Scientist: The target is a response regulator receiver protein from Flavobacteriaceae, possibly a single domain of it. Its sequence is: MNNLEKILVVEDDLLTMKILNFILKKEGFAVSSAKDGLDAIERIAVIQPDMVITDVMLPLKSGLEVTSYVKDNFPNIPVIVLSALGEEERTVTKAFELGADDFVAKPFNPNEFLLRVKRLLTKKNARIAV

The starting design is an 81-residue minibinder: SREAAYRATEQPIRHFLDTGNQHSFTPEEEREWGDINSLLVLALLQLKYGPEEGRRVHARKAPRYPSGRELAEGVLAELAQ

Predicted complex (target, then binder):
């Protein structure tokens, strides 16, 4: 099967980007990247990925703004929000209020993270089939 | 705290690296995997010793190993003590 599910990763941290790119590609996903929230919004409009994974703290537009954009314009695209260790509960609440499908603290367990990605994509695909 | 972050992070990273080390990789994937190993143990060293000292420890140790995989194995063994 050559139709890979597409994931956009919005992250400006080199370590996190390398880990996500490697683990997602190895799992058979096509990965695109953006280093800031403005580039992310432009790429989302063009690519219309099957999932967006975004850090909260980004240059130009935040991951919460990216989340809001996705849910306002492409509500069936799942969004996972990544946050720094110690992020306030209010930020978590805000992400879910804006429609984020999951919220994951960094540093994260990469294997657990992959399970979360696959579950959201399975859920999306099941909803489309109905 | 940094110590709490280190304790919460160390075992998940060990598990991730141990799991990945069981896979067969192409030569290109092996180089990328080595880089990930190196960066993850740098992050652990920075959590344990602080950003500057962790970087210095990593820089001292890295040339002693032929790959990032072997560097991470050595660093993780020392951190277990």
């Amino acid at each position: 099967m050559n139709n890979l599910e597409k994931i956009l990763v919005v992250e400006d941290d080199l370590l996190t980007m390398k880990i996500l790119n490697f683990i997602l590609k190895k799992e058979g996903f096509a990965v695109s990247s953006a280093k800031d929230g403005l580039d992310a919004i432009e790429r989302i409009a063009v690519i219309q990925p099957d999932m967006v994974i975004t850090d909260v703290m980004l240059p130009l537009k935040s991951g919460l703004e990216v989340t809001s954009y996705v849910k306002d314009n492409f509500p069936n695209i799942p969004v996972i929000v990544l946050s720094a260790l110690g992020e306030e509960e209010r930020t978590v609440t805000k992400a879910f209020e804006l429609g984020a499908d999951d919220f994951v603290a960094k540093p994260f367990n990469p294997n657990e993270f992959l399970l979360r990605v696959k579950r959201l994509l399975t859920k999306k695909n099941a909803r489309i089939a109905v | 705290s940094r110590e709490a972050a280190y304790r919460a992070t160390e075992q998940p990273i060990r598990h991730f690296l141990d799991t990945g080390n069981q896979h067969s990789f192409t030569p290109e994937e092996e180089r990328e995997w080595g880089d990930i190993n190196s960066l993850l143990v740098l992050a652990l060293l920075q959590l344990k010793y602080g950003p500057e000292e962790g970087r210095r420890v990593h820089a001292r140790k890295a040339p002693r190993y032929p790959s990032g995989r072997e560097l991470a194995e050595g660093v993780l063994a020392e951190l277990a003590q």

Where does it sit on the target?

Colleague: It covers a largely hydrophobic helical surface that includes target L15, I19, F22 and I23, with K18 and K26 alongside and P107 and P110 nearby. The binder uses its first two helices and the loop between them. All the structures and changes in binding we discuss are predictions, not measurements.

Scientist: Each round makes a replacement in the working design, the best binder so far. In helix 2, binder E29 forms a salt bridge with target K26. Does E29I improve predicted binding?

Colleague: No, it is predicted to bind worse. The variant has no reliable pose, so I can only infer that a nonpolar, beta-branched side chain is a poor substitute beside that lysine.

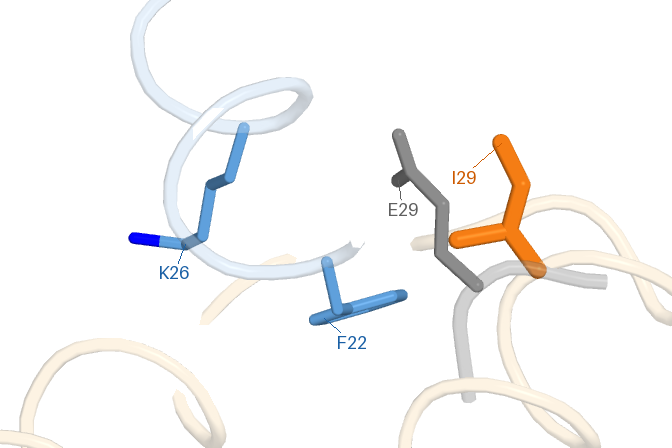
E29I beside target F22 and K26, with the old side chain in gray, the new one in orange and target residues in blue. Throughout, dashed lines are the polar contacts of just the one model drawn; some don't hold up in repeat predictions, and the text doesn't count them.

Scientist: If that salt-bridging glutamate becomes glutamine instead, E29Q, would you expect a stronger or weaker binder?

Colleague: Neither; it is predicted to be comparable, so E29 stays. The glutamine gives up the salt bridge and rests against target F22. A polar side chain of similar shape apparently serves here even without the charge.

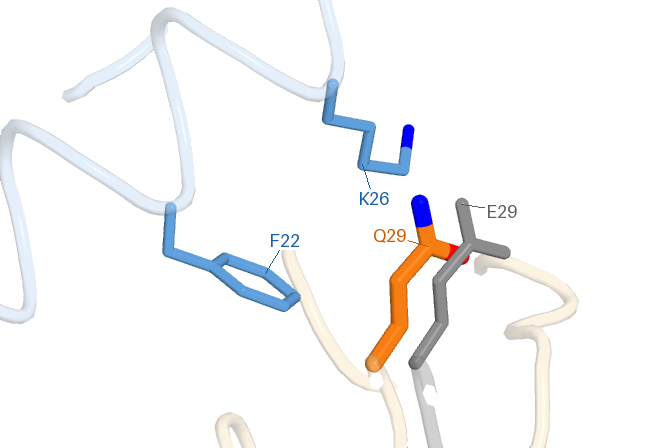
E29Q with target F22 and K26.

Scientist: Binder E32, a turn further along, lies against target F22. Is the E32Y variant predicted to bind more strongly?

Colleague: No, it is predicted to bind far more weakly. No dependable pose emerges. An aromatic ring next to phenylalanine sounds attractive, but tyrosine may lack something that glutamate supplies.

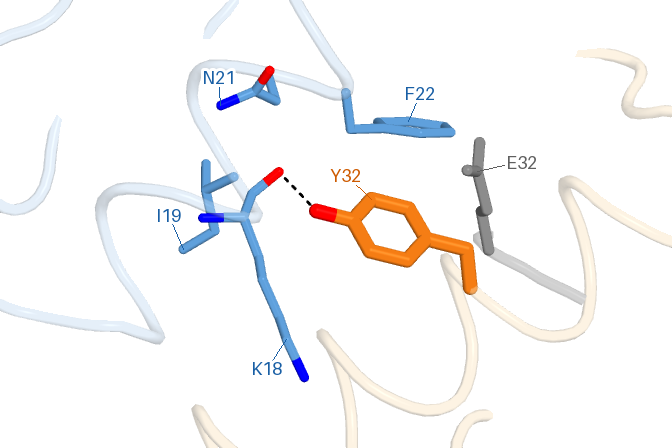
E32Y with target K18, I19, N21 and F22.

Scientist: Does E32R, which reverses the charge beside target F22, make the modelled binding better?

Colleague: No, modelled binding is much worse, and the binder's placement is again uncertain. Arginine might be repelled by the lysines on this target helix. Neutral tyrosine also fares badly, though, so losing the acid may be the common cause.

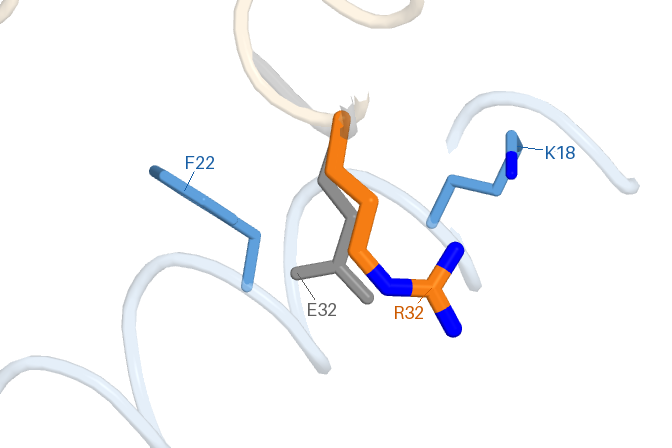
E32R laid onto the earlier design's pose, with target K18 and F22.

Scientist: Binder L40, in helix 2, contacts target L15 and I19. With L40A, would you expect a stronger or weaker binder?

Colleague: Stronger, by prediction, and it becomes the working design. Alanine keeps only the contact with target L15. Elsewhere, binder P12 meets target P107, binder E29 meets target F22, and binder L39 reaches target L14. Binder T9 and F16 leave target P107 and I23, respectively. Removing bulk may let the helices settle into a better fit.

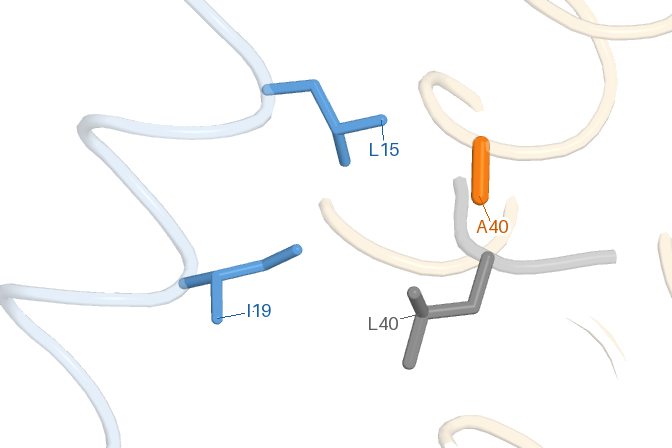
L40A with target L15 and I19.

Scientist: Binder A43, on the next turn, just grazes target L15. Is A43L predicted to bind more strongly?

Colleague: No, the prediction is comparable, and A43 stays. Leucine also only brushes target L15, so its extra hydrophobic surface seems to go unused.

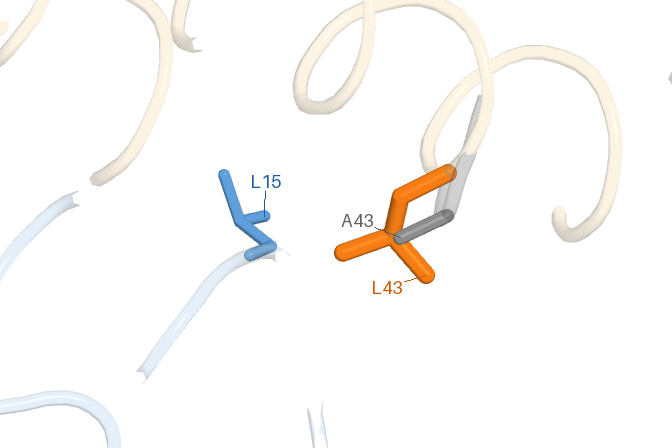
A43L with target L15.

Scientist: Binder E29 now touches target F22 as well as pairing with target K26. Does E29K raise predicted binding?

Colleague: No, predicted binding falls sharply, with no trustworthy pose. Repulsion from target K26 is a plausible reason. In the starting design this position tolerates neutral glutamine, but a positive charge seems much harder to accommodate.

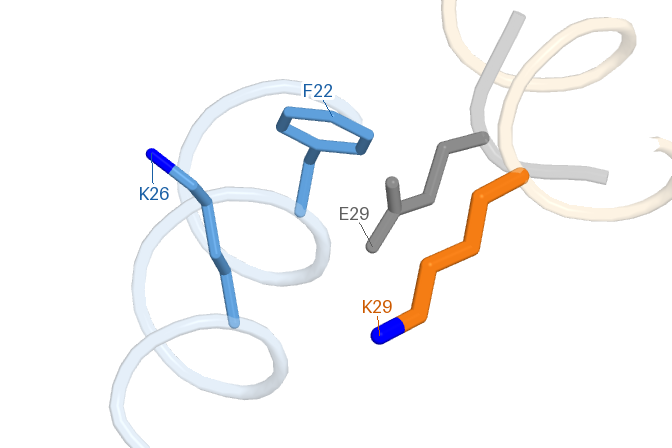
E29K with target F22 and K26.

Scientist: In helix 1, binder A8 makes marginal contact with target L85. Would you expect A8V to be stronger or weaker?

Colleague: Neither; computed binding is much as before, so A8 remains. Valine does settle against target L85, but that contact with a loop at the site's edge apparently adds little.

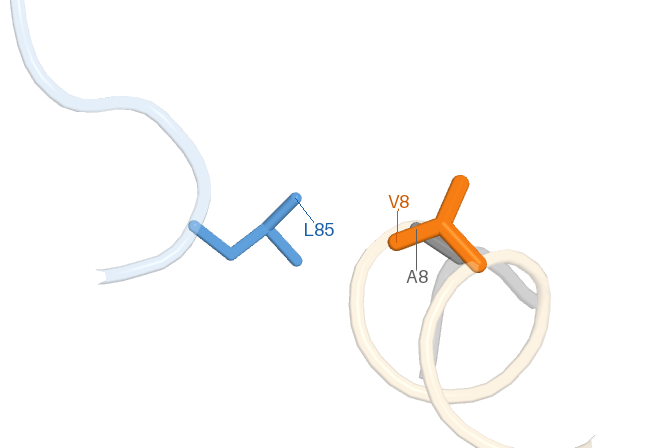
A8V with target L85.

Scientist: Binder P12, also in helix 1, rests on target P107. Is the P12Q variant predicted to bind more strongly?

Colleague: Yes, far more strongly in the prediction, and P12Q joins L40A in the working design. Glutamine contacts target I19, P107 and F108, and hydrogen-bonds to the F108 backbone. Binder Q11 now reaches target P107, and binder H15 reaches target F108 and N109. Binder F16 loses target P110, and binder I36 loses target I19.

The amide probably helps anchor helix 1 to the target's loop, where backbone groups are available to pair. Removing proline, which interrupts helical hydrogen bonding, may also help. This round cannot separate those effects.

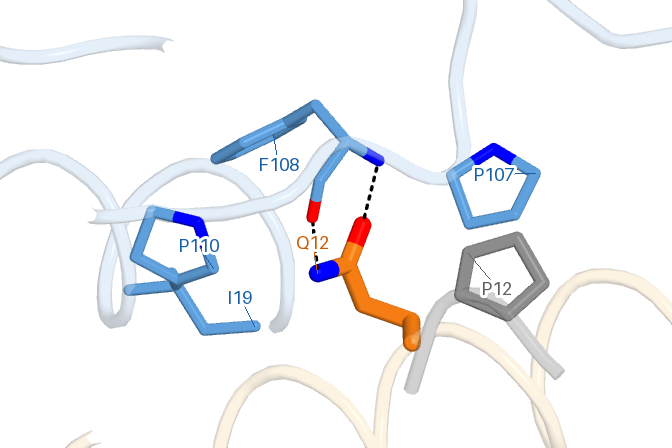
P12Q with target I19, P107, F108 and P110, the old binder laid onto the new pose.

Scientist: Next door, binder Q11 leans on target P107. Does Q11N improve computed binding?

Colleague: No, computed binding stays about the same, and Q11 is kept. Asparagine still reaches target P107, suggesting that either length of amide side chain will do.

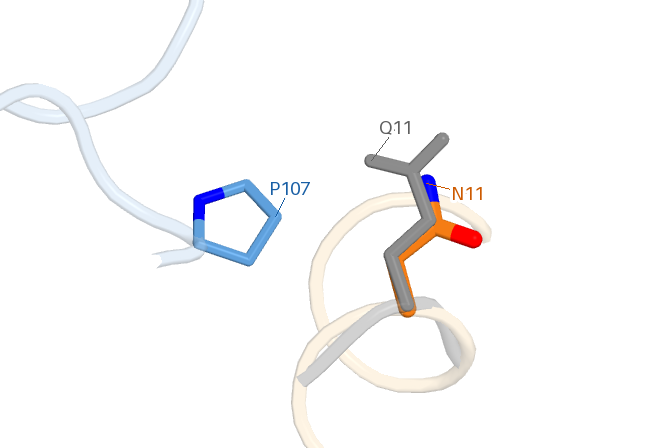
Q11N with target P107.

Scientist: Binder A4, early in helix 1, has no consistent target contact. Would you expect A4M to give a stronger or weaker binder?

Colleague: Weaker, according to the prediction. Methionine reaches target L85, binder A8 meets target P107, and binder I36 regains target I19. However, binder Q12 loses its packing against target F108, and binder F16 leaves target F22. A contact at the edge may come at the cost of a better central fit.

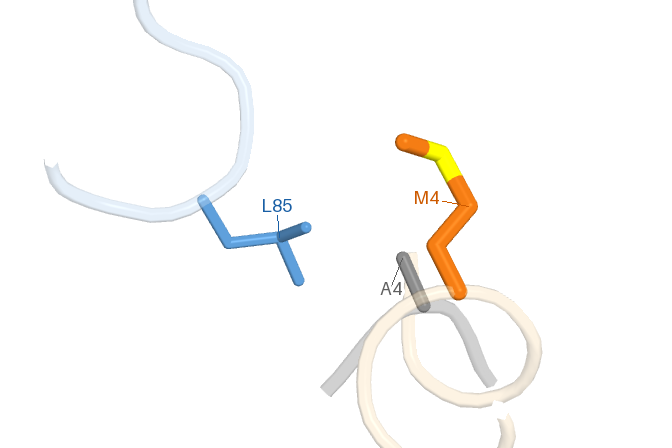
A4M with target L85.

Scientist: Back to binder E32, against target F22. Is E32L predicted to bind more strongly?

Colleague: No, it is predicted to bind much more weakly. Leucine touches target F22 and I23, but the binder adopts a different pose. Those hydrophobic contacts therefore do not simply add to the existing interface, and glutamate may help set its orientation.

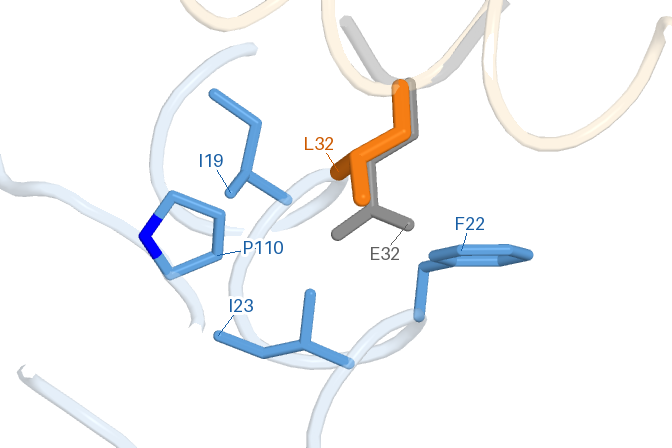
E32L with target I19, F22, I23 and P110, the old binder laid onto the new pose.

Scientist: Does E32A, trimming that same neighbour of target F22, help predicted binding?

Colleague: No, predicted binding is far worse, and no pose is convincing. Since small, aliphatic, aromatic and positive replacements all do badly, crowding alone is an unlikely cause. The negative charge may matter near the target's lysines, but the contact with target F22 does not explain this sensitivity.

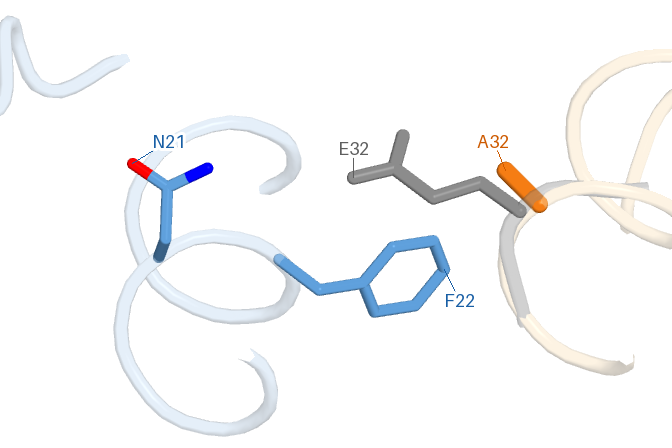
E32A laid onto the earlier design's pose, with target N21 and F22.

Scientist: Binder F16, in helix 1, sits against target I19 and F22. Would you expect F16E to be stronger or weaker?

Colleague: Neither; it is modelled as comparable, so F16 stays. Glutamate retains the contact with target I19. Binder W33 gains target I23 and binder I36 gains target I19, while binder Q12 loses its packing against target F108. Neighbouring side chains may compensate for the missing ring.

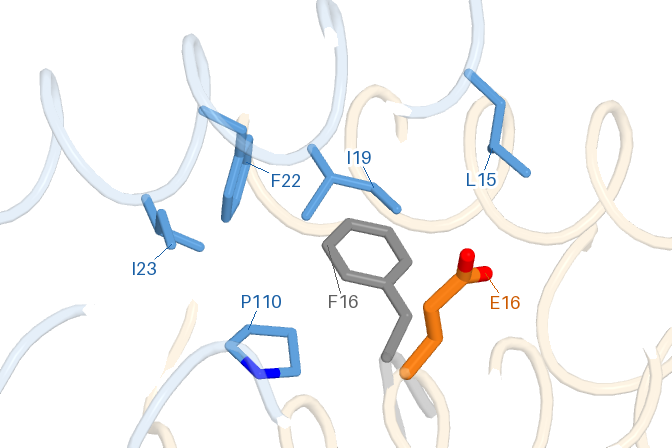
F16E with target L15, I19, F22, I23 and P110.

Scientist: Binder T19, further along helix 1, contacts target P110. Is the T19Y variant predicted to bind more strongly?

Colleague: Yes, predicted binding is stronger, and T19Y enters the working design. Tyrosine spans target F22, I23 and P110, and binder H15 also gains target P110. The larger ring probably covers hydrophobic surface that threonine is too short to reach.

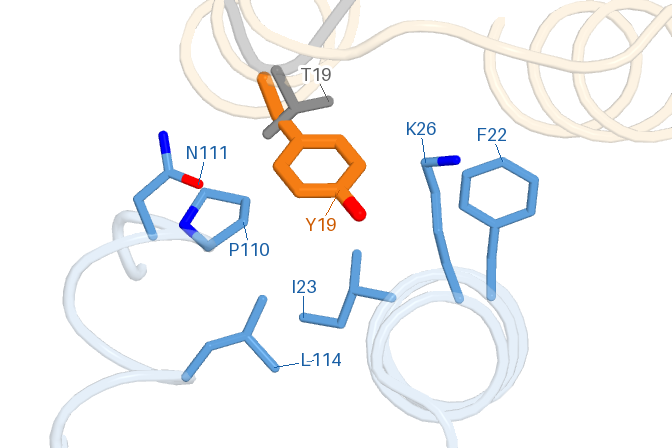
T19Y with target F22, I23, K26, P110, N111 and L114.

Scientist: In the binder's loop, F25 lies against target F22 and K26. Does F25M make predicted binding better?

Colleague: No, predicted binding is about the same, and F25 remains. Methionine keeps the contact with target F22 but not K26. A flexible hydrophobic side chain seems an adequate substitute for the ring.

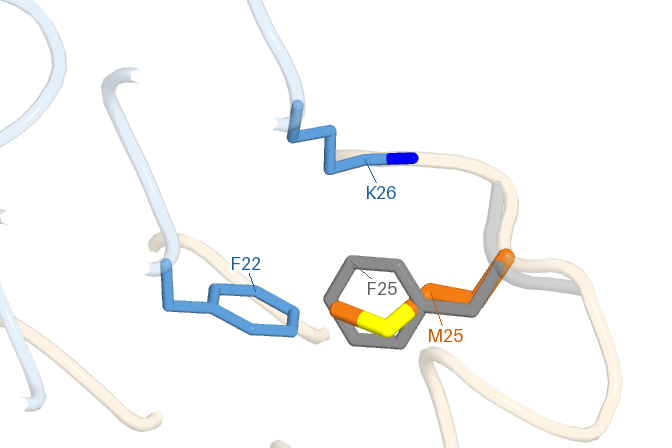
F25M with target F22 and K26.

Scientist: Binder H23, in the same loop, touches target K26 and hydrogen-bonds to target N111. With H23F, would you expect a stronger or weaker binder?

Colleague: Neither; the prediction is similar, so H23 is retained. Phenylalanine still touches target K26, but the bond to target N111 disappears, as does a backbone hydrogen bond between binder S24 and target K26. Perhaps those bonds offer little advantage over bonding to water.

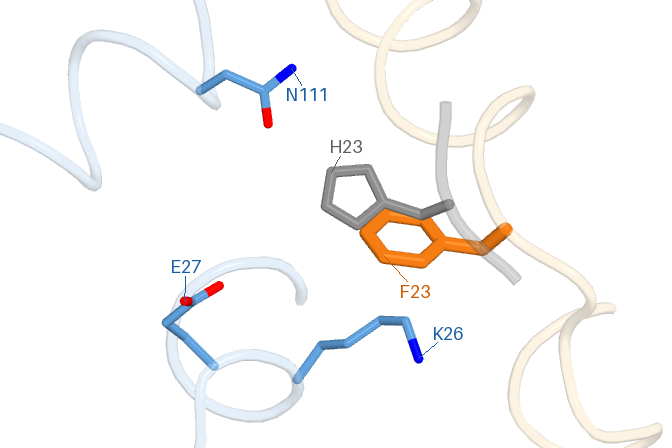
H23F with target K26, E27 and N111.

Scientist: Binder A4 now lightly brushes target L85. Is A4E predicted to bind more strongly?

Colleague: No, it comes out comparable in the prediction, and A4 stays. Glutamate finds no lasting partner on the target and probably faces solvent.

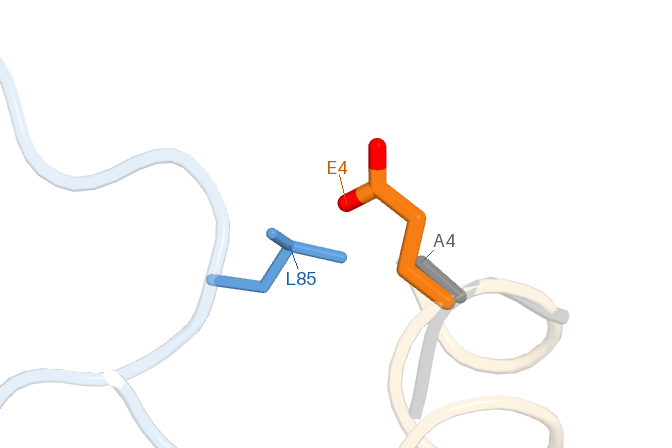
A4E with target L85.

Scientist: Which design is best overall?

Colleague: The one carrying P12Q+T19Y+L40A. It has a confidently modelled interface and is predicted to bind far better than the start. Its sequence is: SREAAYRATEQQIRHFLDYGNQHSFTPEEEREWGDINSLAVLALLQLKYGPEEGRRVHARKAPRYPSGRELAEGVLAELAQ

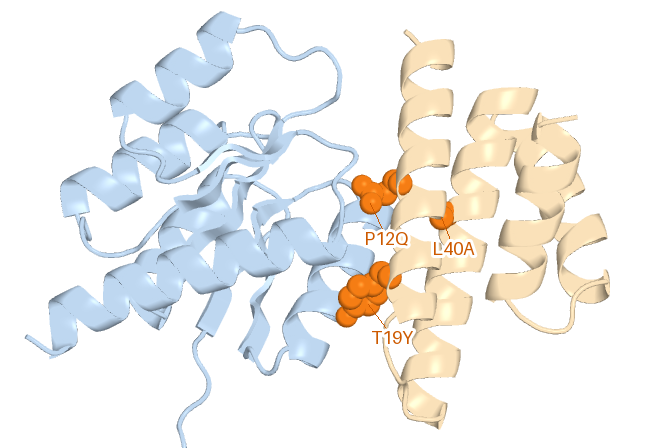
The whole final complex, with the target in pale blue, the binder in pale orange and the side chains that differ from the start as orange spheres.

Scientist: So what does this target want from a binder?

Colleague: The predictions favor hydrophobic coverage around target F22, combined with a polar anchor on the neighbouring loop. On binder helix 1, that means glutamine at 12 to bond with the target F108 backbone, and tyrosine at 19 to span target F22, I23 and P110. Binder H15 lies along target P107 to P110, though no replacement tests it.

On binder helix 2, they favor small alanine at 40 opposite target L15, glutamate at 32, and glutamate or glutamine at 29. Binder W33, I36 and L39 also cover the target helix, with their individual importance untested. Binder positions 8, 11, 16, 23, 25 and 43 each tolerate the replacement tried, without a clear gain.

The predictions argue against replacing binder E32, placing lysine or isoleucine at 29, leaving proline at 12 or leucine at 40, and extending methionine from position 4. Extra contact with target L85 brings no predicted benefit, so added bulk looks best spent on the patch formed by target F22, I23 and P110.